The target is the DNA-binding transcriptional regulator BolA from Alphaproteobacteria.

Target sequence: MKRLDKIHSILSQALKPISIKITDDSDLHVGHAEASGAGETHFRLEIISEEFTNKTRVDRERLIHSLLADEFAAGLHSISIKASSPNDN

Starting nanobody sequence, numbered sequentially: QVQLVESGGGSVQAGGSLRLSCAASGTTSSIFEMGWFRQAPGKEREGVAALLPGSGFTYYADSVKGRFTVSLDNAKNTVYLQMNSLKPEDTALYYCAAMTKFPDSSFDEAEYDYWGQGTQVTVSA

Co-folded model of the target and the binder:
């Protein structure tokens, strides 16, 4: 299973998002040694979930990072997060 | 089952730097988050900086952002707080703390299970 699919599965199960979009940005990180060949190291996440209601931006990122701990251990280097609740803005 | 020992405190003039260390021992694999808190005389204890060992994610209180950096040495089970551009307002007793439960809120003292004894930092004008 590709890391993008694992991230999607983990976050969908835990957060039941209204909207989720994940982009593999590994090829766009100039200066990171190369096309590692595999990619799957740098991602962007846009996610909307009721679970983020009444959470600060920091708390939303803490939650996502804790849910993805195994992926970080397996080779995920970074994830850029835009996390919203339906009532944000 | 987790023990935390802080070190590196001391006195420094304003604008100076100090590096605090927090050595963790015991069942350290159960730690979800490590944080630094501080308490100035006559004030409530406040969160300063924290790190999630699993992902390396870090976050900071607004009052120290850009001046303090938290980092982890996994081989030594030691968290560091590098404090630069120190101000007299940073004078406090600094505590290391560890959380072994799933996190709910940032800098919430009730979520931290283990605490060190504290190390004094004094910044003179």
């Amino acid at each position: 299973m590709k890391r993008l699919d694992k991230i999607h599965s983990i976050l969908s199960q835990a957060l039941k998002p209204i909207s989720i979009k994940i982009t593999d940005d590994s090829d766009l990180h100039v200066g990171h040694a190369e096309a590692s060949g595999a990619g799957e190291t740098h991602f962007r996440l846009e996610i909307i979930s009721e679970e983020f209601t009444n959470k600060t931006r920091v708390d939303r990122e803490r939650l996502i990072h804790s849910l993805l701990a195994d992926e970080f251990a397996a080779g995920l280097h970074s994830i850029s997060i835009k996390a919203s609740s339906p009532n944000d803005n | 089952q987790v023990q935390l020992v802080e070190s590196g405190g001391g006195s420094v003039q304003a604008g100076g730097s100090l590096r605090l260390s927090c050595a963790a021992s015991g069942t350290t694999s159960s730690i979800f988050e490590m944080g630094w808190f501080r308490q100035a005389p006559g004030k409530e204890r406040e969160g300063v900086a924290a790190l999630l060992p699993g992902s390396g994610f870090t976050y900071y209180a607004d009052s120290v952002k850009g001046r303090f950096t938290v980092s982890l040495d996994n081989a030594k089970n030691t968290v560091y707080l590098q404090m630069n551009s120190l101000k007299p307002e940073d004078t406090a007793l600094y505590y290391c703390a560890a959380m072994t439960k799933f996190p709910d809120s940032s800098f919430d003292e009730a979520e931290y299970d283990y605490w060190g004894q504290g190390t004094q930092v004094t910044v003179s004008a």

All structures and effects on binding described here are computed predictions, not laboratory measurements.

## Variant 1: p.Phe57Arg

By the model's reckoning, the p.Phe57Arg variant binds more weakly than the template (the best design so far, initially the starting nanobody). Binder Phe57, in CDR2, lies against target Glu61, Arg62 and His65. With arginine, the binder cannot be placed reliably. A flat aromatic ring probably covers this patch better than a flexible, charged chain.

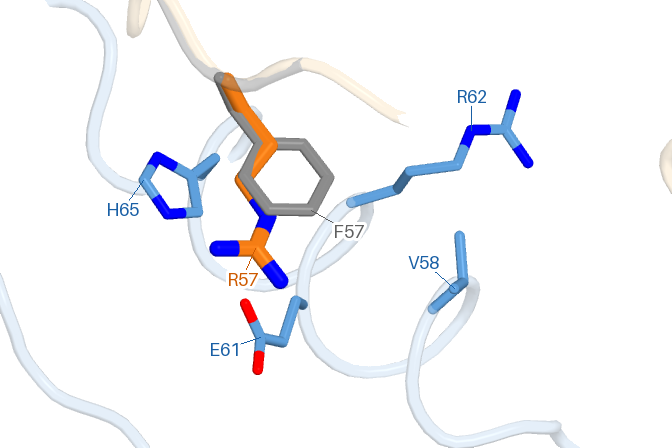
Replacement p.Phe57Arg overlaid on the template's pose, with the old side chain gray, the new one orange and target Val58, Glu61, Arg62 and His65 blue. Here and below, any dashes link polar atoms that lie close in one sampled model; the description keeps to bonds found in a majority of the models.

## Variant 2: p.Ser55Tyr

Predicted binding after p.Ser55Tyr is weaker. In the template's CDR2, Ser55 hydrogen-bonds to target His65 and sits against both His65 and Phe72. The variant has no dependable binding geometry. Tyrosine retains a hydroxyl but may hold it too far out to preserve the bond.

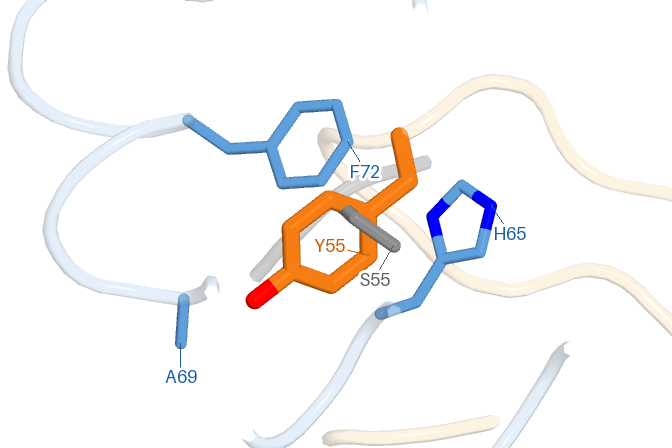
Replacement p.Ser55Tyr beside target His65, Ala69 and Phe72.

## Variant 3: p.Ser106Val

The replacement p.Ser106Val loosens the binder's modelled hold on the target. Binder Ser106, in CDR3, contacts target Arg62 and makes backbone and side-chain hydrogen bonds with target Asp59. Valine has no hydroxyl to offer that carboxylate, which may explain why the variant's placement is uncertain.

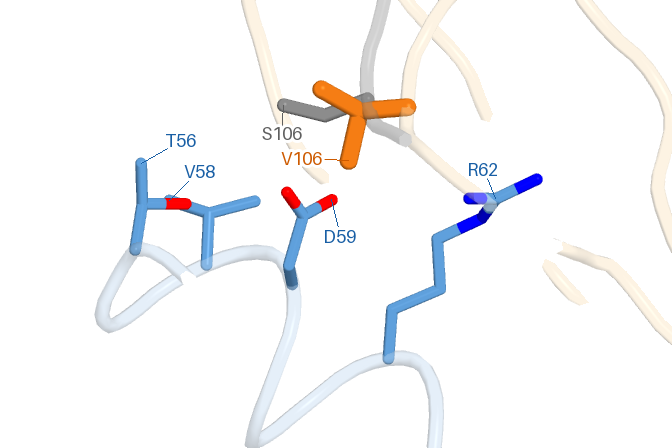
Replacement p.Ser106Val with target Thr56, Val58, Asp59 and Arg62.

## Variant 4: p.Ser105Thr and p.Ser106Phe

Carrying p.Ser105Thr and p.Ser106Phe, the binder is impaired in predicted binding relative to the template. These CDR3 serines hydrogen-bond to target Arg62 (a backbone bond) and Asp59, respectively, and no credible complex emerges without them. Losing the Ser106 hydroxyl is again a plausible cause, although the replacements cannot be separated.

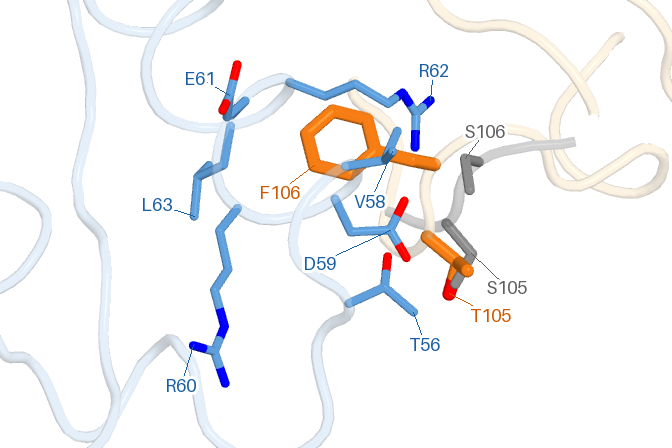
Replacements p.Ser105Thr and p.Ser106Phe on the template's pose, near target Asp59 and Arg62.

## Variant 5: p.Ser55Ile

The expected effect of p.Ser55Ile on affinity is detrimental. Isoleucine cannot reproduce serine's side-chain hydrogen bond to target His65, and the binder's position is unresolved. Together with the tyrosine result, this suggests that the site suits a small polar residue despite the nearby hydrophobic target Phe72.

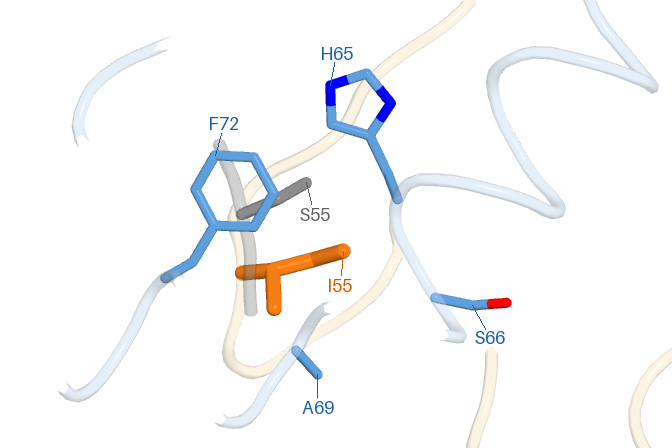
Replacement p.Ser55Ile with target His65, Ser66, Ala69 and Phe72.

## Variant 6: p.Glu111Pro

The model rates the p.Glu111Pro variant a weaker binder than the template. Binder Glu111, in CDR3, only grazes target Arg62, so direct contacts do not explain why the variant lacks a reliable placement. An altered loop shape or lost attraction to the arginine could contribute.

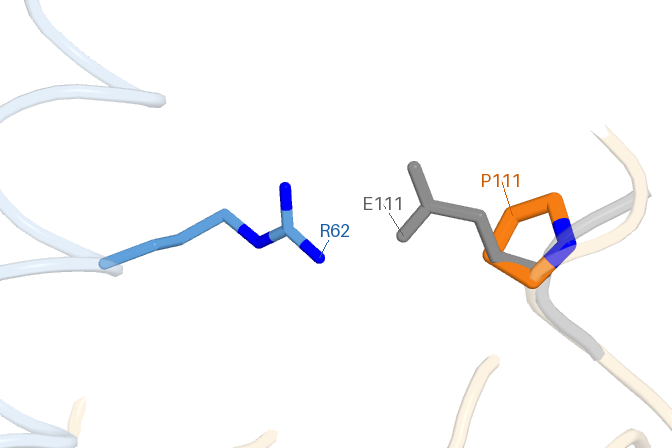
Replacement p.Glu111Pro on the template's pose, with target Arg62.

## Variant 7: p.Phe57Pro

Computed binding after p.Phe57Pro is weaker. The ring covering target Glu61, Arg62 and His65 is gone, and the complex is poorly defined. Proline also constrains the backbone, but lost aromatic packing would explain both this result and the arginine one.

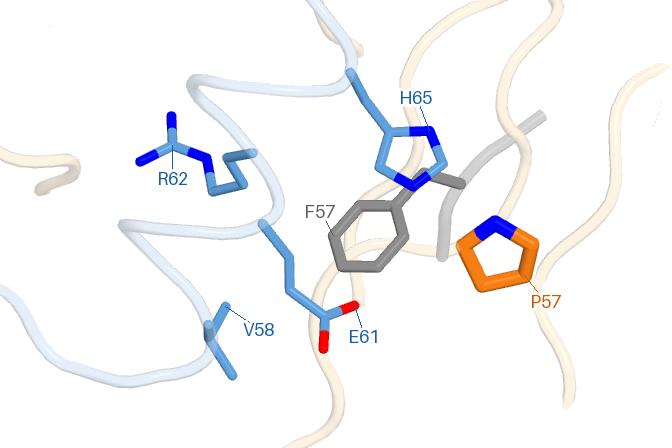
Replacement p.Phe57Pro on the template's pose, facing target Glu61, Arg62 and His65.

## Variant 8: p.Phe57Val and p.Tyr59Lys

With p.Phe57Val and p.Tyr59Lys, the predicted hold is looser. In the template's CDR2, Tyr59 rests against target Val58 and Arg62 and hydrogen-bonds to the latter, extending the patch covered by binder Phe57. The variant yields no trustworthy arrangement. Removing both rings probably costs packing, though neither replacement is isolated.

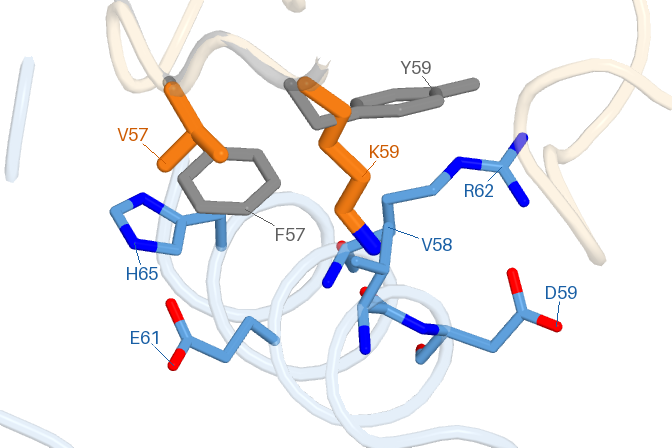
Replacements p.Phe57Val and p.Tyr59Lys on the template's pose, with target Val58, Glu61, Arg62 and His65.

## Variant 9: p.Phe102Ala and p.Glu111Thr

Carrying p.Phe102Ala and p.Glu111Thr in CDR3, the binder shows impaired modelled binding. Template Phe102 contacts target Leu63 and Ser66, whereas template Glu111 merely brushes target Arg62. The variant's docking is too uncertain to assign contacts. Loss of the ring may matter, but either replacement could contribute.

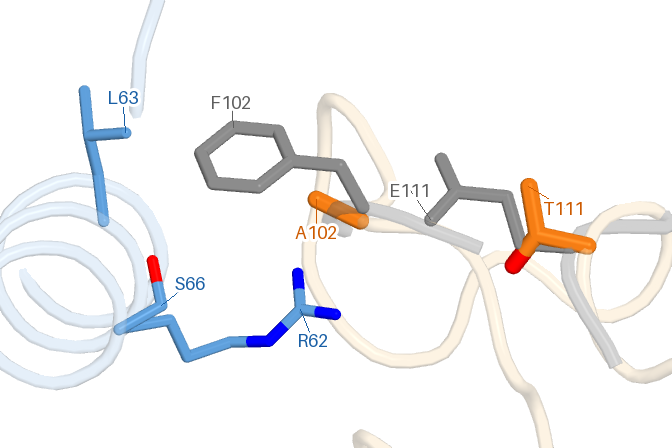
Replacements p.Phe102Ala and p.Glu111Thr on the template's pose, with target Arg62, Leu63 and Ser66.

## Variant 10: p.Pro103Ala

The predicted effect of p.Pro103Ala on affinity is strongly beneficial. Binder Pro103, in CDR3, leans on target Ser66, whereas Ala103 makes a backbone hydrogen bond to target Arg62. That arginine also gains a backbone bond with binder Asp104 and contact with Phe102, while losing contact with binder Leu52 and hydrogen bonds with Tyr59 and Ser105. Binder Phe32 now reaches target Ser66.

Removing proline's ring plausibly frees the loop to arrange its backbone around the arginine. This variant becomes the template.

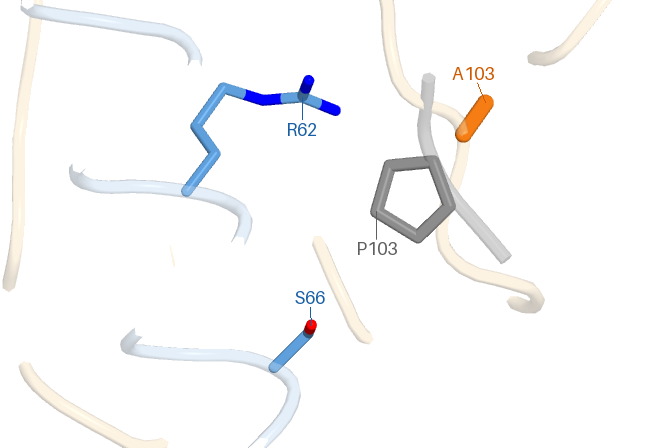
Replacement p.Pro103Ala with target Arg62 and Ser66.

## Variant 11: p.Tyr59Glu

By the model's reckoning, the p.Tyr59Glu variant binds far more weakly than the template. Binder Tyr59 lies against target Val58 and Arg62, and with glutamate no convincing complex forms. A charge complementary to arginine apparently cannot substitute for the ring's broad surface.

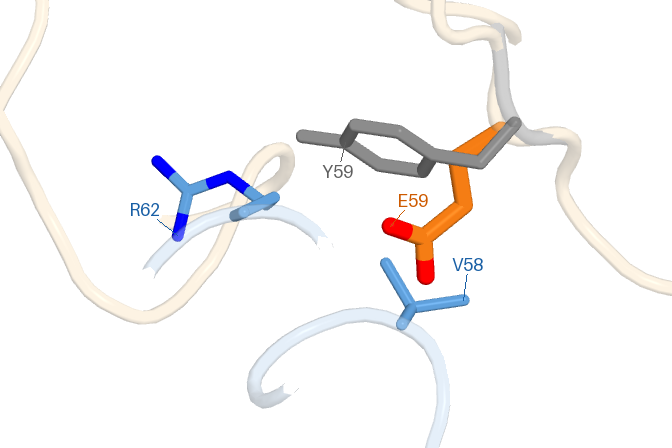
Replacement p.Tyr59Glu on the template's pose, with target Val58 and Arg62.

## Variant 12: p.Phe32Asp and p.Gly54Ala

Predicted binding after p.Phe32Asp and p.Gly54Ala is stronger. In CDR1, Asp32 exchanges phenylalanine's packing against target Ser66 for a hydrogen bond. In CDR2, Gly54 scarcely reaches target Phe72, whereas Ala54 settles against target Ala69, a small nonpolar partner for its methyl group. Binder Leu52 also regains contact with target Arg62. Either replacement or both may account for the gain, and both enter the template.

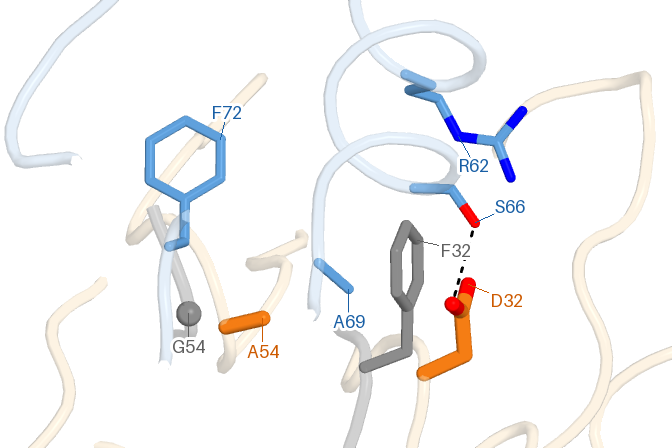
Replacements p.Phe32Asp and p.Gly54Ala with target Arg62, Ser66, Ala69 and Phe72.

## Variant 13: p.Asp104Gly

The replacement p.Asp104Gly tightens the modelled hold. This CDR3 position gives up its salt bridge with target Lys55 but keeps its backbone hydrogen bond to target Arg62. Binder Leu52 shifts from target Arg62 to Ser66, binder Asp32 loses its bond to Ser66, and binder Ser106 no longer rests against Arg62.

These contacts do not readily explain the gain, though glycine may let the loop adopt its bound shape with less strain. The replacement is carried forward.

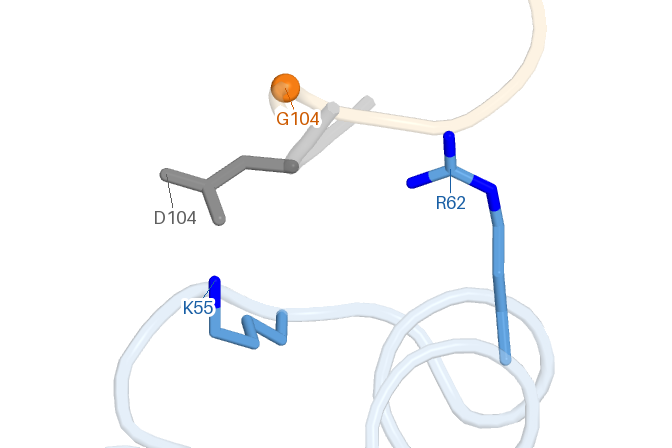
Replacement p.Asp104Gly with target Lys55 and Arg62.

## Variant 14: p.Phe102Ala

Carrying p.Phe102Ala, the binder is impaired in computed binding relative to the template. Binder Phe102 spans target Arg62, Leu63 and Ser66, but alanine reaches only Arg62. Binder Ala103 loses its backbone bond to that arginine, although binder Asp32 regains its bond to Ser66. The ring appears both to supply hydrophobic contact and to position the adjacent backbone.

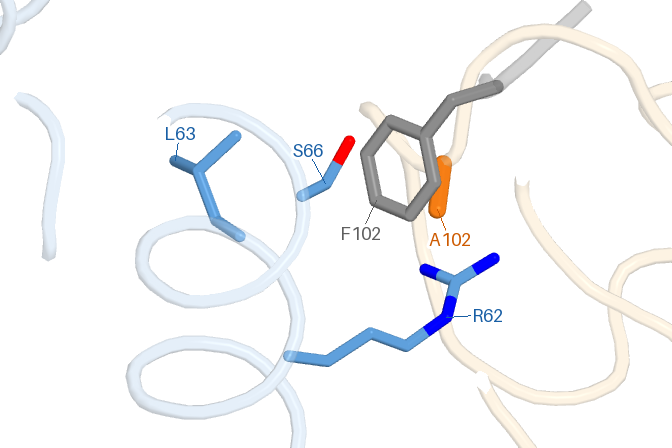
Replacement p.Phe102Ala with target Arg62, Leu63 and Ser66.

## Variant 15: p.Ser30Asn

Essentially no effect on affinity is expected from p.Ser30Asn. Neither residue at this CDR1 position makes persistent contact with the target, consistent with a neutral exchange of polar side chains. The template keeps Ser30.

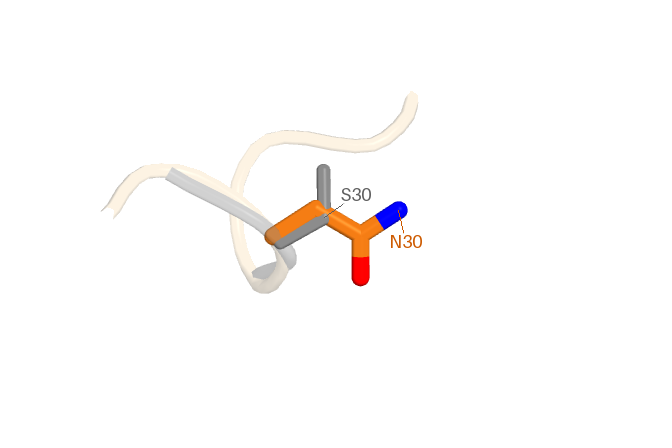
Replacement p.Ser30Asn, with no target residue close enough to draw.

## Variant 16: p.Tyr59Val

The model rates the p.Tyr59Val variant a weaker binder than the template. In this template, Tyr59 contacts target Val58 and Arg62 and once more hydrogen-bonds to Arg62. Valine keeps only the Val58 contact, while binder Leu52 picks up contact with the arginine. A short aliphatic side chain seems unable to bridge both target residues.

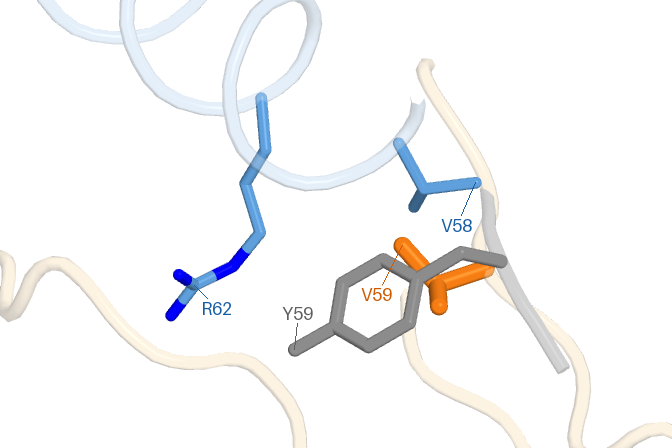
Replacement p.Tyr59Val with target Val58 and Arg62.

## Variant 17: p.Met99Arg

Modelled binding after p.Met99Arg is weaker. Binder Met99, in CDR3, has only marginal contact with target Arg62, and the replacement brings a second positive charge close to it. Binder Ser106 gains contact with Arg62, while binder Leu52 leaves target Ser66. Electrostatic repulsion is the likely cost.

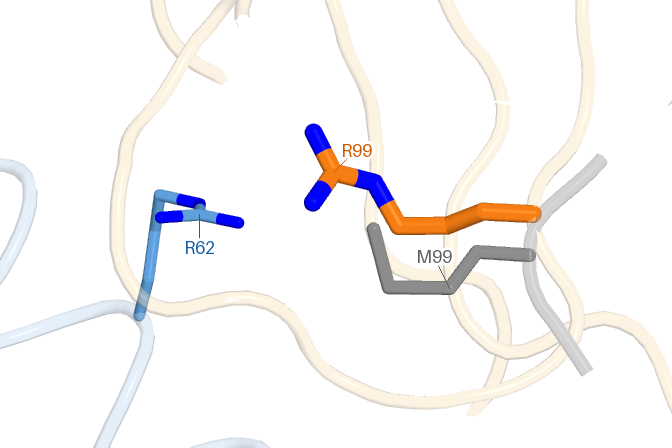
Replacement p.Met99Arg beside target Arg62.

## Variant 18: p.Phe57Lys

With p.Phe57Lys, the predicted hold is far looser. The binder loses its ring against target Glu61, Arg62 and His65 and has no well-defined placement. Lysine could in principle pair with Glu61, but the missing aromatic surface probably dominates, perhaps compounded by repulsion from Arg62.

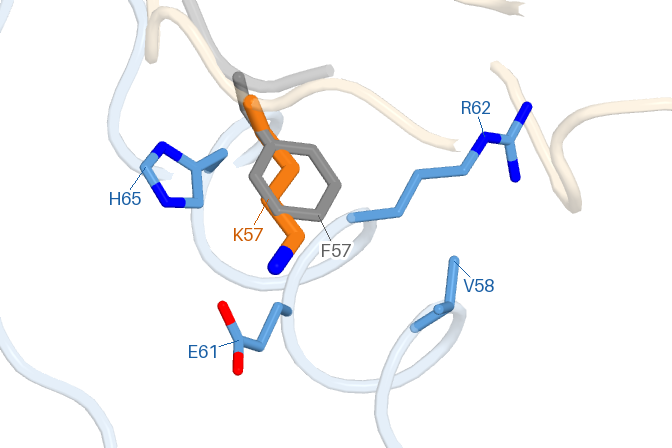
Replacement p.Phe57Lys on the template's pose, with target Val58, Glu61, Arg62 and His65.

## Final design

Variant 13 is the best design overall, with far stronger predicted binding than the starting nanobody. It carries p.Phe32Asp, p.Gly54Ala, p.Pro103Ala and p.Asp104Gly, and its interface is modelled with confidence.

Final sequence: QVQLVESGGGSVQAGGSLRLSCAASGTTSSIDEMGWFRQAPGKEREGVAALLPASGFTYYADSVKGRFTVSLDNAKNTVYLQMNSLKPEDTALYYCAAMTKFAGSSFDEAEYDYWGQGTQVTVSA

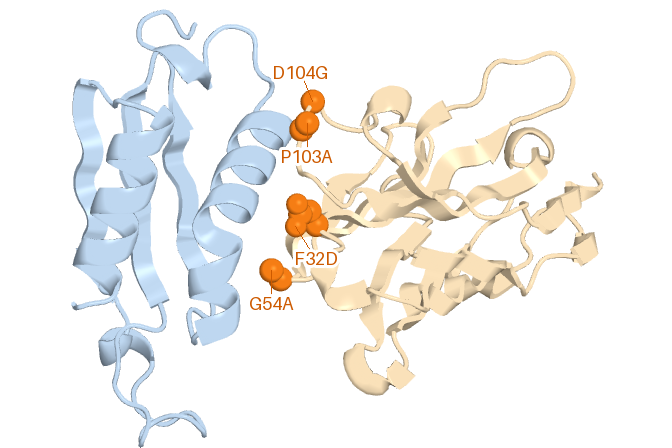
The final complex, with the target pale blue, the binder pale orange and side chains that differ from the start as orange spheres.

## What the predictions favor

The predictions favor a binder that covers the target's helical surface from Val58 to Phe72 and surrounds Arg62. That arginine forms a salt bridge with binder Glu33, which is never varied, and backbone hydrogen bonds with binder positions 103 and 104. Alanine and glycine are favored at these two positions, apparently because loop geometry matters more there than side-chain contacts.

Aromatic side chains are preferred at binder positions 57, 59 and 102, where each meets Arg62 and a neighboring part of the target. Small hydroxyl-bearing residues suit binder positions 55 and 106, which hydrogen-bond to target His65 and Asp59, respectively. Binder Leu52 and Ala54 add packing, although Leu52 is untested and Ala54 is supported only jointly with Asp32.

The predictions argue against removing the interface rings, putting bulkier, more hydrophobic residues at binder positions 55 or 106, placing proline at 103 or 111, and bringing positive charge close to target Arg62.